# Substitutions in an antibody Fv against a thermonuclease family protein

The target, a thermonuclease family protein from Phenylobacterium sp. (possibly one domain of it): MPSYLGKGKTFSGPVTYVGDADSLCVAVGGRAPENLVEVRVADFYGPEINAPGGRDGKATLERIVKDRHVVCTAGRRSYDRVVATCRLGGVTIGDLMRGAGVEEGGNGR

The starting Fv, numbered sequentially along each chain: VH: QVQLQESGPGLVKPSQTLSLTCTVSAYSITNVGRWNWIRQHPGKGLEWIGYINSDGSTNYNPSLKSRVTISRDTSKNQFSLKLSSVTAADTAVYYCARIYSMIGVFSWGQGTTLTVSS VL: DIQMTQSPSSLSASVGDRVTITCRASQNINDKLAWYQQKPGKVPKPLIYSASYRSSGVPSRFSGSGSGTDFTLTISSLQPEDVATYFCHQSFSDPYTFGAGTKLELK

The two are predicted to dock like this:
Amino acid sequence: MPSYLGKGKTFSGPVTYVGDADSLCVAVGGRAPENLVEVRVADFYGPEINAPGGRDGKATLERIVKDRHVVCTAGRRSYDRVVATCRLGGVTIGDLMRGAGVEEGGNGR
Amino acid sequence: QVQLQESGPGLVKPSQTLSLTCTVSAYSITNVGRWNWIRQHPGKGLEWIGYINSDGSTNYNPSLKSRVTISRDTSKNQFSLKLSSVTAADTAVYYCARIYSMIGVFSWGQGTTLTVSS
Amino acid sequence: DIQMTQSPSSLSASVGDRVTITCRASQNINDKLAWYQQKPGKVPKPLIYSASYRSSGVPSRFSGSGSGTDFTLTISSLQPEDVATYFCHQSFSDPYTFGAGTKLELK
């Protein structure tokens, strides 16, 4: 297991893909696609892409973070994603999304 | 970078069970990911066989489900394919692969040829 | 199951030609489409993921487009090293399925 993906470890890089309002890929050295870390943002529970507000939430997250450098702290795992707290310029993505007016839905994980 | 390497017998007789192992390095199969088996018939296209999730649950191609078992040995960081009752139609190059499910792409192993012959 | 219809099954083109290969999904797969290049005796190599994102090291002459059901791989100016078989693949729903492939030759 790459050392930067251990619980509590940090990883950083540009955001190269946004899947929905709380899902993104961070490129961490090496070559795509193997260098991509698929992240579930730990501090924001956004609407799913096909639910009401999902496309707007995805677009908002893209506007804020796409191609920008983030620093993430790895937390627990989902079977296909790292749950992580990610910061842009010291501010968590969750705070940036709430500040942009995106409403949170559903249960947190 | 994650690396995947298939190993197996190369030749299997009809009606026997094919058994292949994928050794994964630089990444734990219990961490995150779906760990797949895919095969390519001679001169033909690709067929997805199934996967095992990082939590150990499995999903199989309905066309093969009755003959397929995918399992893992987490202490060796390996996952394996068993395909029962093989025939000549099961002759193929077998790949193990990790899928990056958000972006929808496989990272492929090296492939191993398996021939079913009398 | 989602059927992936890839066309053409084969083509010949000259160095410098614009080459277009298509995949059509039998139902909406959003952007869950990848393109692979496979040279004889080699493993499939990722070219494009999420319909339009190039894998690292893939020359800029390769591009992908489309969403929903209709997807296109384009080589803007064919080079000799692009001789290969190209496959599309959907990962929207199980079972994952592949196009039948397009064999690209020089001529």

Nothing here is measured in a laboratory: every structure and every effect comes from a computer prediction of the interface.

## VH V32P

What happens when proline replaces V32 in CDR-H1?

Predicted binding is essentially unchanged. Proline keeps valine's contacts with target R77, D80 and R81 and also reaches V82, with no evident benefit. The starting design remains the parent sequence, the best so far, on which each candidate is built and against which it is judged.

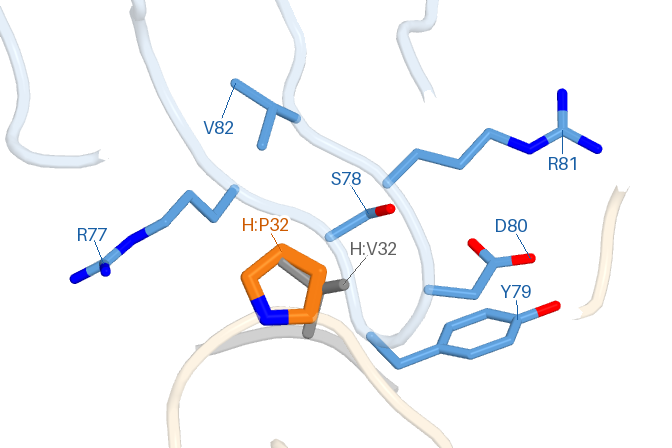
VH V32P near target R77, D80, R81 and V82, with the old side chain gray, the new one orange and target residues blue. Only one of the repeated predictions is pictured each time, with dashes for its possible hydrogen bonds; a bond that most other predictions lack is treated as absent in the text.

## VH N31Y

How does a bulky tyrosine fare one position earlier?

It leaves predicted binding about the same, and the parent sequence stays. Both residues touch target M1 and R77. Tyrosine trades asparagine's hydrogen bond to R77 for one to the backbone of target L5, which may be a roughly even exchange.

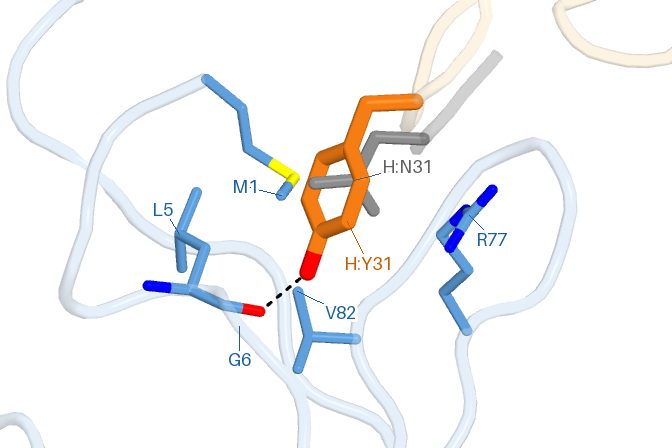
VH N31Y beside target M1, L5 and R77.

## VH Y100M

What follows from exchanging a CDR-H3 tyrosine for methionine?

Predicted binding improves, and VH M100 joins the parent sequence. Tyrosine lies against target E34 and E38, whereas methionine meets P33, L36 and E38. A flexible, nonpolar side chain probably suits the hydrophobic surface offered by proline and leucine.

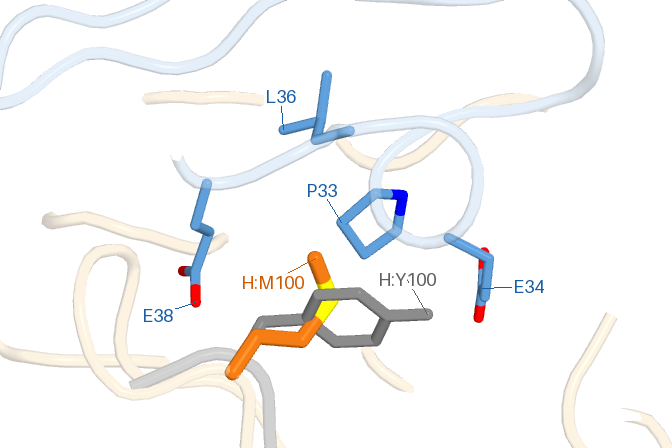
VH Y100M among target P33, E34, L36 and E38.

## VL Y53K

Can lysine stand in for this CDR-L2 tyrosine?

Predicted binding is greatly reduced, so tyrosine stays. Lysine still touches target Y17, but VL S50 loses its contact with Y17 and VL Y49 parts from target L36. A new salt bridge between VH R34 and target D80 does not compensate. The aromatic ring may help seat this part of VL.

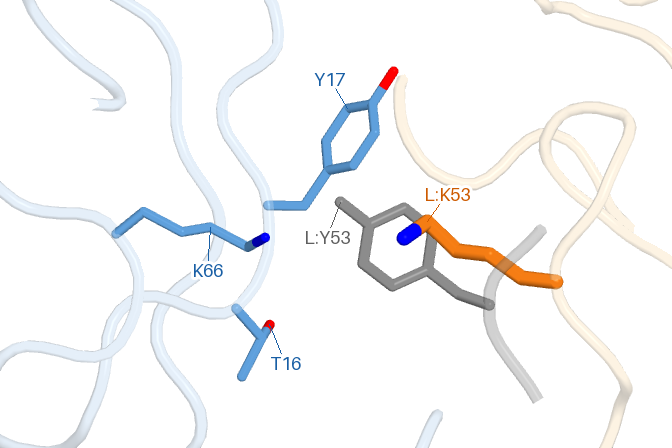
VL Y53K with target T16, Y17 and K66.

## VH N31S, V32P and G33F

What do these neighboring CDR-H1 substitutions do together?

They improve predicted binding, and all three are carried forward. Position 31 gives up target M1 and R77, while P32 keeps target D80 and R81 and adds R77. F33 puts a ring where glycine only grazed target Y79 and D80.

All three new residues now meet target Y4, as does VH Y27, and VH R34 gains a salt bridge to target D80. The cluster around Y4 plausibly explains the gain, though this candidate cannot assign credit to any single substitution.

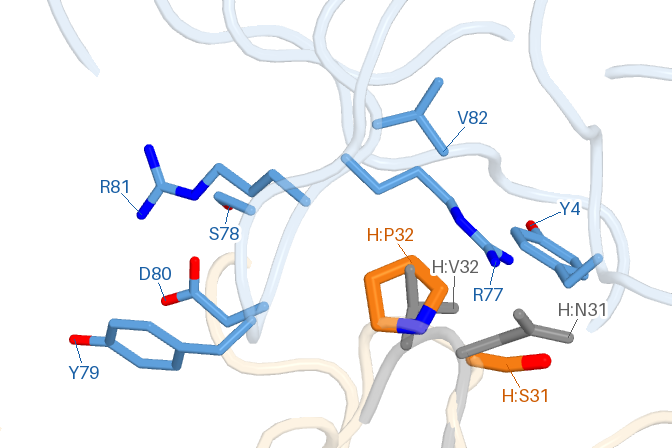
VH N31S and V32P near target Y4, R77, D80 and R81.

## VH S31V with VL Y49V and S56W

How does the Fv respond to simultaneous changes in CDR-H1, the VL framework and CDR-L2?

Predicted binding drops sharply, and none is kept. In the parent sequence, VH S31 touches target Y4, VL Y49 rests against target P33 and L36, and VL S56 hydrogen bonds with target R31 and A32. The candidate cannot be placed reliably on the target, so its contacts and each substitution's share of the loss are unknown.

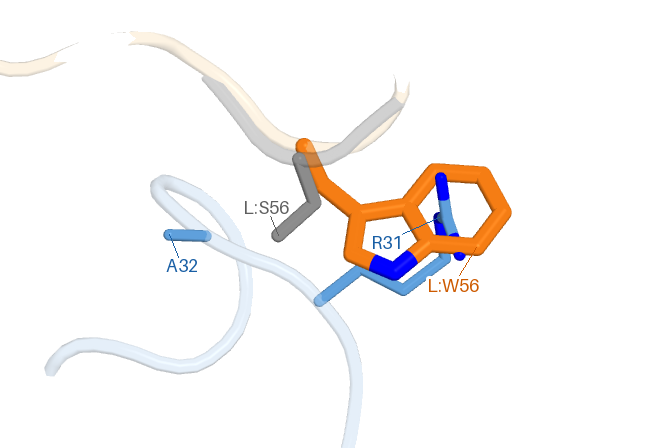
VL S56W laid onto the parent sequence's pose, beside target R31 and A32.

## VH F33V

What is the effect of a small, branched side chain at CDR-H1 position 33?

The result is a large reduction in predicted binding, so F33 stays. Phenylalanine lies against target Y4, while valine merely brushes target Y79. The salt bridge from VH R34 to target D80 also disappears. Valine may lack the shape needed to brace the loop against Y4.

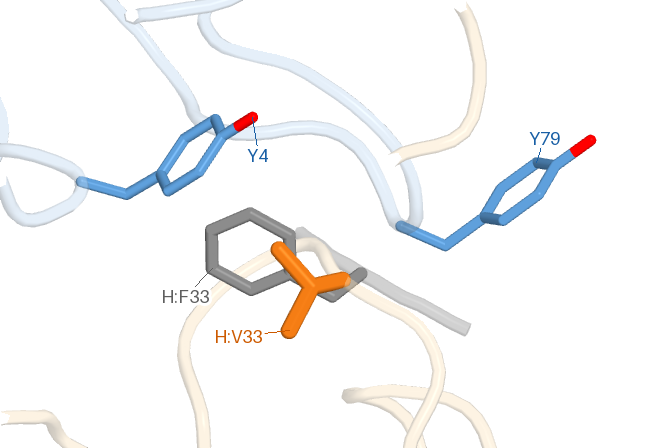
VH F33V with target Y4 and Y79.

## VL S56R

How does arginine compare with serine at this CDR-L2 position?

Predicted binding is much reduced, and serine is retained. Arginine forms a salt bridge with target E34 but gives up the hydrogen bonds to target R31 and A32, including backbone pairing with A32. A small residue probably allows a close approach that is worth more than the new charge pair.

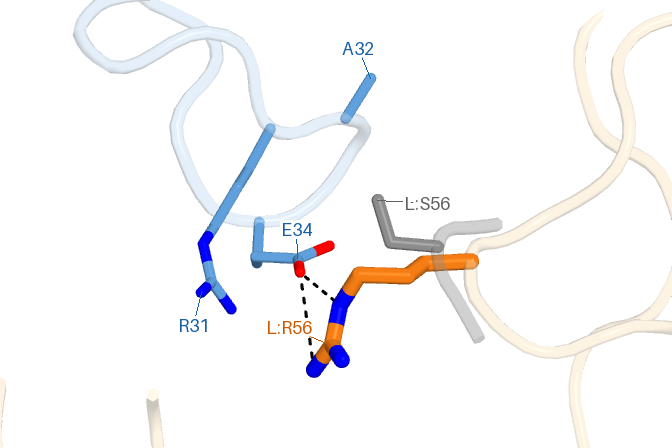
VL S56R beside target R31, A32 and E34.

## VH F33M

Does a long, flexible hydrophobic residue serve in place of F33?

Methionine strongly reduces predicted binding and is not adopted. Its backbone hydrogen bonds to that of target Y79, but it loses phenylalanine's contact with target Y4, and VH M102 separates from target R81. Together with valine, this suggests that hydrophobicity alone is insufficient here.

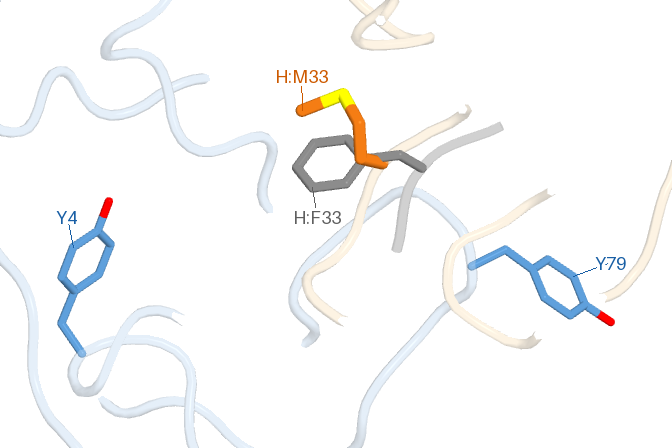
VH F33M with target Y4 and Y79.

## VH S31N

What happens when position 31 returns to its original asparagine?

Predicted binding is reduced, so S31 stays. Asparagine recovers the hydrogen bond to target R77, but target Y4 loses contact with this position and with VH Y27 and P32. The reversion shows that serine contributes in the remodeled loop, perhaps by leaving room for Y4.

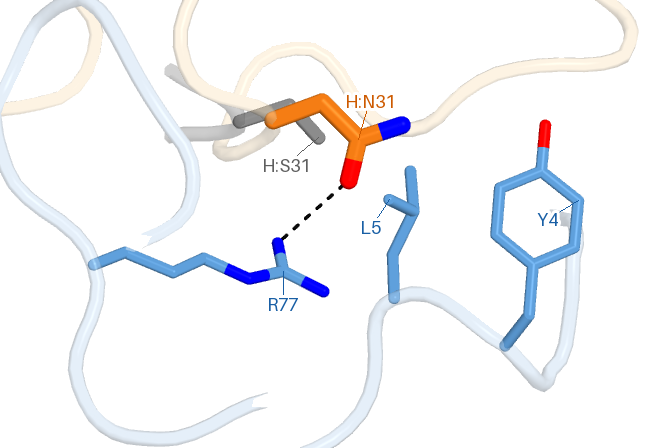
VH S31N near target Y4, L5 and R77.

## VH F33D

What does a negative charge do at position 33?

It lowers predicted binding markedly, and the parent sequence stands. Aspartate leaves target Y4 and sits near target E38, where the like charges may repel. VH Y27, S31 and P32 all lose Y4 too. Across the replacements tried, the simplest inference is that this position favors an aromatic ring.

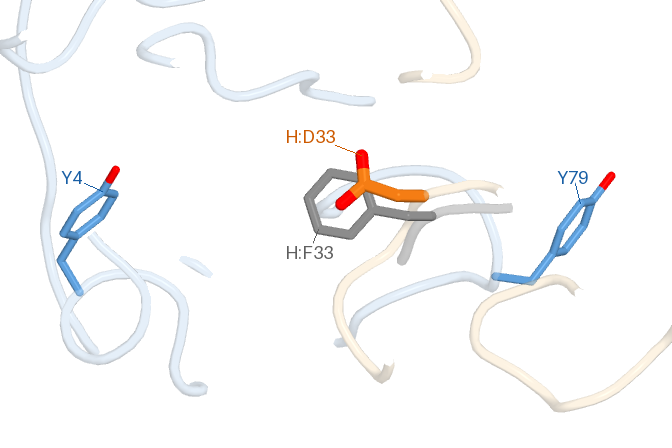
VH F33D with target Y4 and Y79.

## VH I103L

Does swapping isoleucine for its isomer matter in CDR-H3?

Predicted binding is reduced, and I103 is kept. Leucine preserves the contact with target Y17 and the backbone hydrogen bond to target E38, and even adds target C25 and L36. These contacts do not explain the loss.

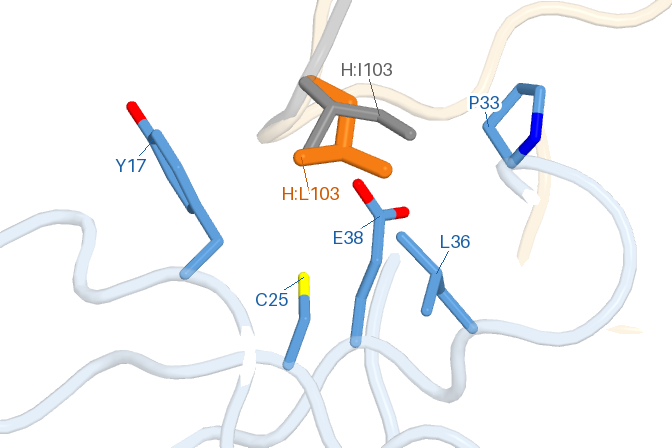
VH I103L among target Y17, C25, L36 and E38.

## VH I103R with VL S50Y and S55K

What comes of arginine in CDR-H3 combined with larger side chains in CDR-L2?

Predicted binding falls steeply, and all three are discarded. In the parent sequence, VH I103 and VL S50 touch target Y17, while VL S55 skims target A32 and P33. No dependable arrangement emerges for the candidate. Added bulk or charge may be responsible, but the effects cannot be separated.

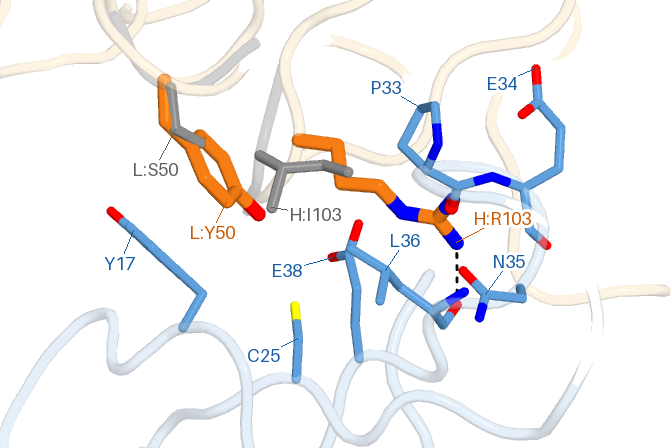
VH I103R and VL S50Y with target Y17, P33, L36 and E38.

## VH I103H

How does histidine at position 103 fare on its own?

Predicted binding is greatly reduced, so isoleucine remains. The modeled complex is too uncertain to show what becomes of the contacts with target Y17 and E38. Since leucine also falls short, the site may depend on isoleucine's branching as well as its nonpolar character.

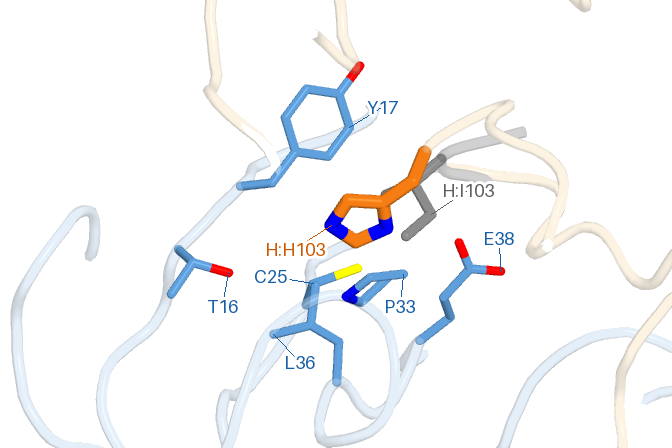
VH I103H with target Y17, C25, L36 and E38.

## VL N28T

What changes when threonine replaces this CDR-L1 asparagine?

There is no appreciable change in predicted binding, and the parent sequence keeps N28. Asparagine makes only glancing contact with target N50 and R55, and threonine has no consistent partner. The position appears too peripheral for this exchange to matter.

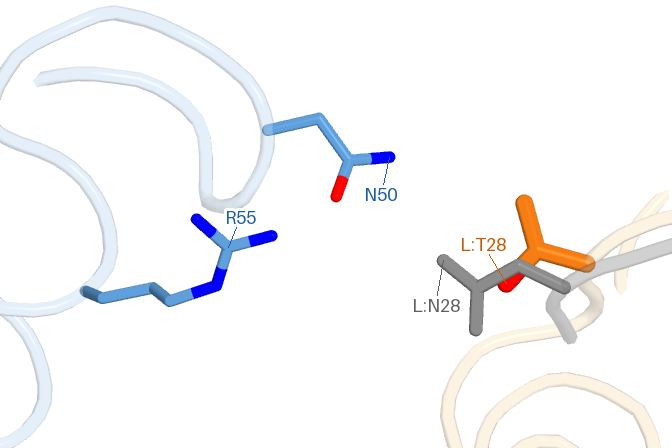
VL N28T near target N50 and R55.

## VH P32Q and R98K with VL D31E

How does glutamine in CDR-H1 combine with charge-preserving substitutions in CDR-H3 and CDR-L1?

The candidate shows far weaker predicted binding and is set aside. VH Q32 touches and hydrogen bonds to target D80 but loses proline's contacts with target Y4, R77 and R81. VH K98 lacks arginine's salt bridge to target E34. VL E31 trades a hydrogen bond to target Y17 for salt bridges with target R55 and K58.

VH Y27, S31 and F33 also let go of target Y4. Any of these losses could contribute.

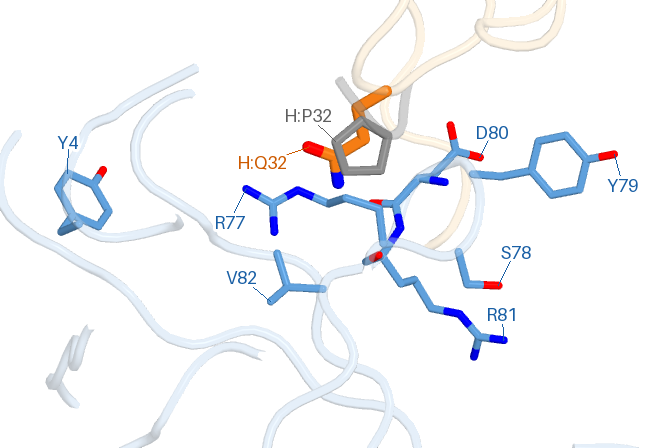
VH P32Q near target Y4, R77, D80 and R81.

## VL N30D

What does a negative charge do at CDR-L1 position 30?

Predicted binding is improved, and VL D30 enters the parent sequence. Asparagine only brushes target I49, N50 and R55, whereas aspartate settles against I49 and forms a salt bridge with target K58. VL D31 gains a bridge to the same lysine, so charge complementarity is a likely explanation.

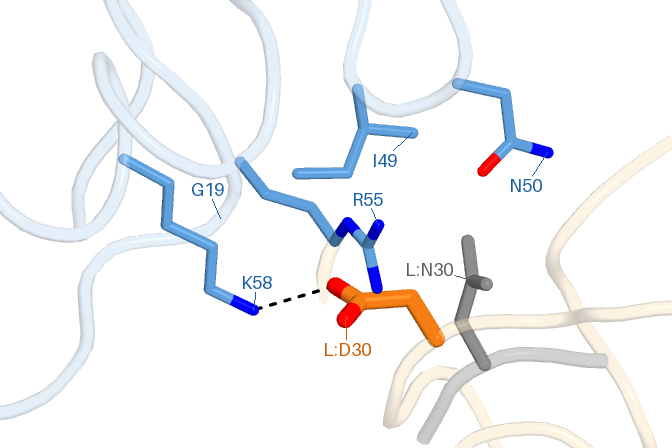
VL N30D beside target I49, N50, R55 and K58.

## VH M102S

What happens when serine takes the place of M102 in CDR-H3?

A large loss of predicted binding follows, and methionine stays. It nestles among target Y17, G19, S23, L24, C25, E38 and R81, while serine keeps only the contact and backbone hydrogen bond with E38. The salt bridge from VL D30 to target K58 is lost as well. The short, polar side chain probably leaves a pocket unfilled.

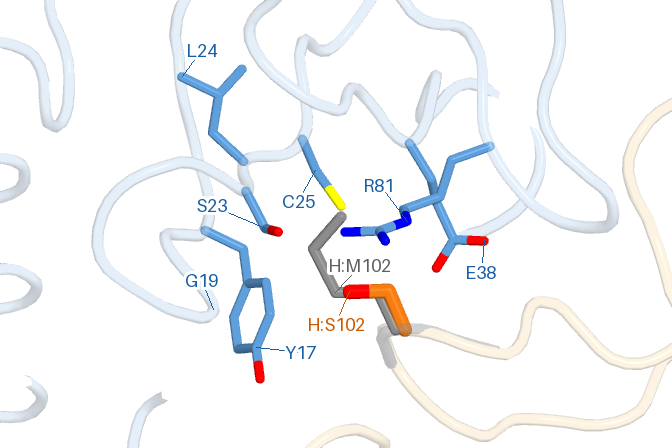
VH M102S among target Y17, G19, S23, L24, C25, E38 and R81.

## The final design and what the target favors

The best design carries VH N31S, V32P, G33F and Y100M with VL N30D. Its predicted binding is greatly improved over the start, and its interface is modeled with confidence.

Its sequence: VH: QVQLQESGPGLVKPSQTLSLTCTVSAYSITSPFRWNWIRQHPGKGLEWIGYINSDGSTNYNPSLKSRVTISRDTSKNQFSLKLSSVTAADTAVYYCARIMSMIGVFSWGQGTTLTVSS VL: DIQMTQSPSSLSASVGDRVTITCRASQNIDDKLAWYQQKPGKVPKPLIYSASYRSSGVPSRFSGSGSGTDFTLTISSLQPEDVATYFCHQSFSDPYTFGAGTKLELK

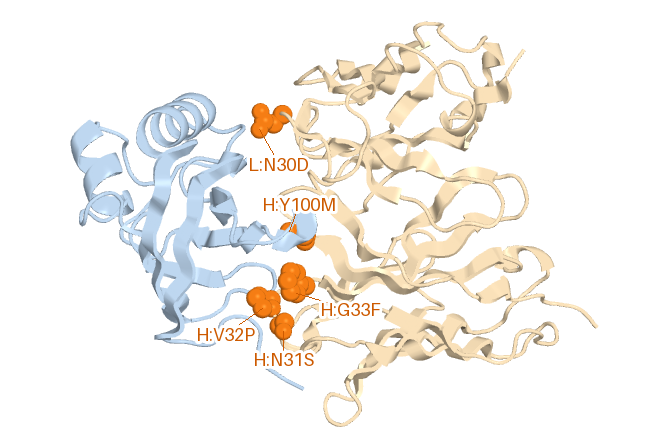
The whole final complex, with the target pale blue, the binder pale orange and side chains that differ from the start as orange spheres.

In CDR-H3, the predictions favor nonpolar side chains of particular shapes: VH M100 against target P33 and L36, VH M102 reaching toward target S23 to C25, and VH I103 against target Y17. The loop's backbone also hydrogen bonds to target E38.

In CDR-H1, they favor a small S31 and an aromatic F33 gathered around target Y4. VH P32 belongs to that cluster, although it makes little difference alone.

In VL, they favor an acidic D30 near target K58, an aromatic Y53 beside target Y17, and a small S56 that hydrogen bonds with target R31 and A32.

The predictions argue against shrinking VH M102 to serine, reshaping VH I103, removing the ring of VH F33 or VL Y53, and placing a long, charged residue at VL position 56. A new salt bridge appears useful when it adds to the existing interface, but not when it comes at the cost of close packing or backbone hydrogen bonds.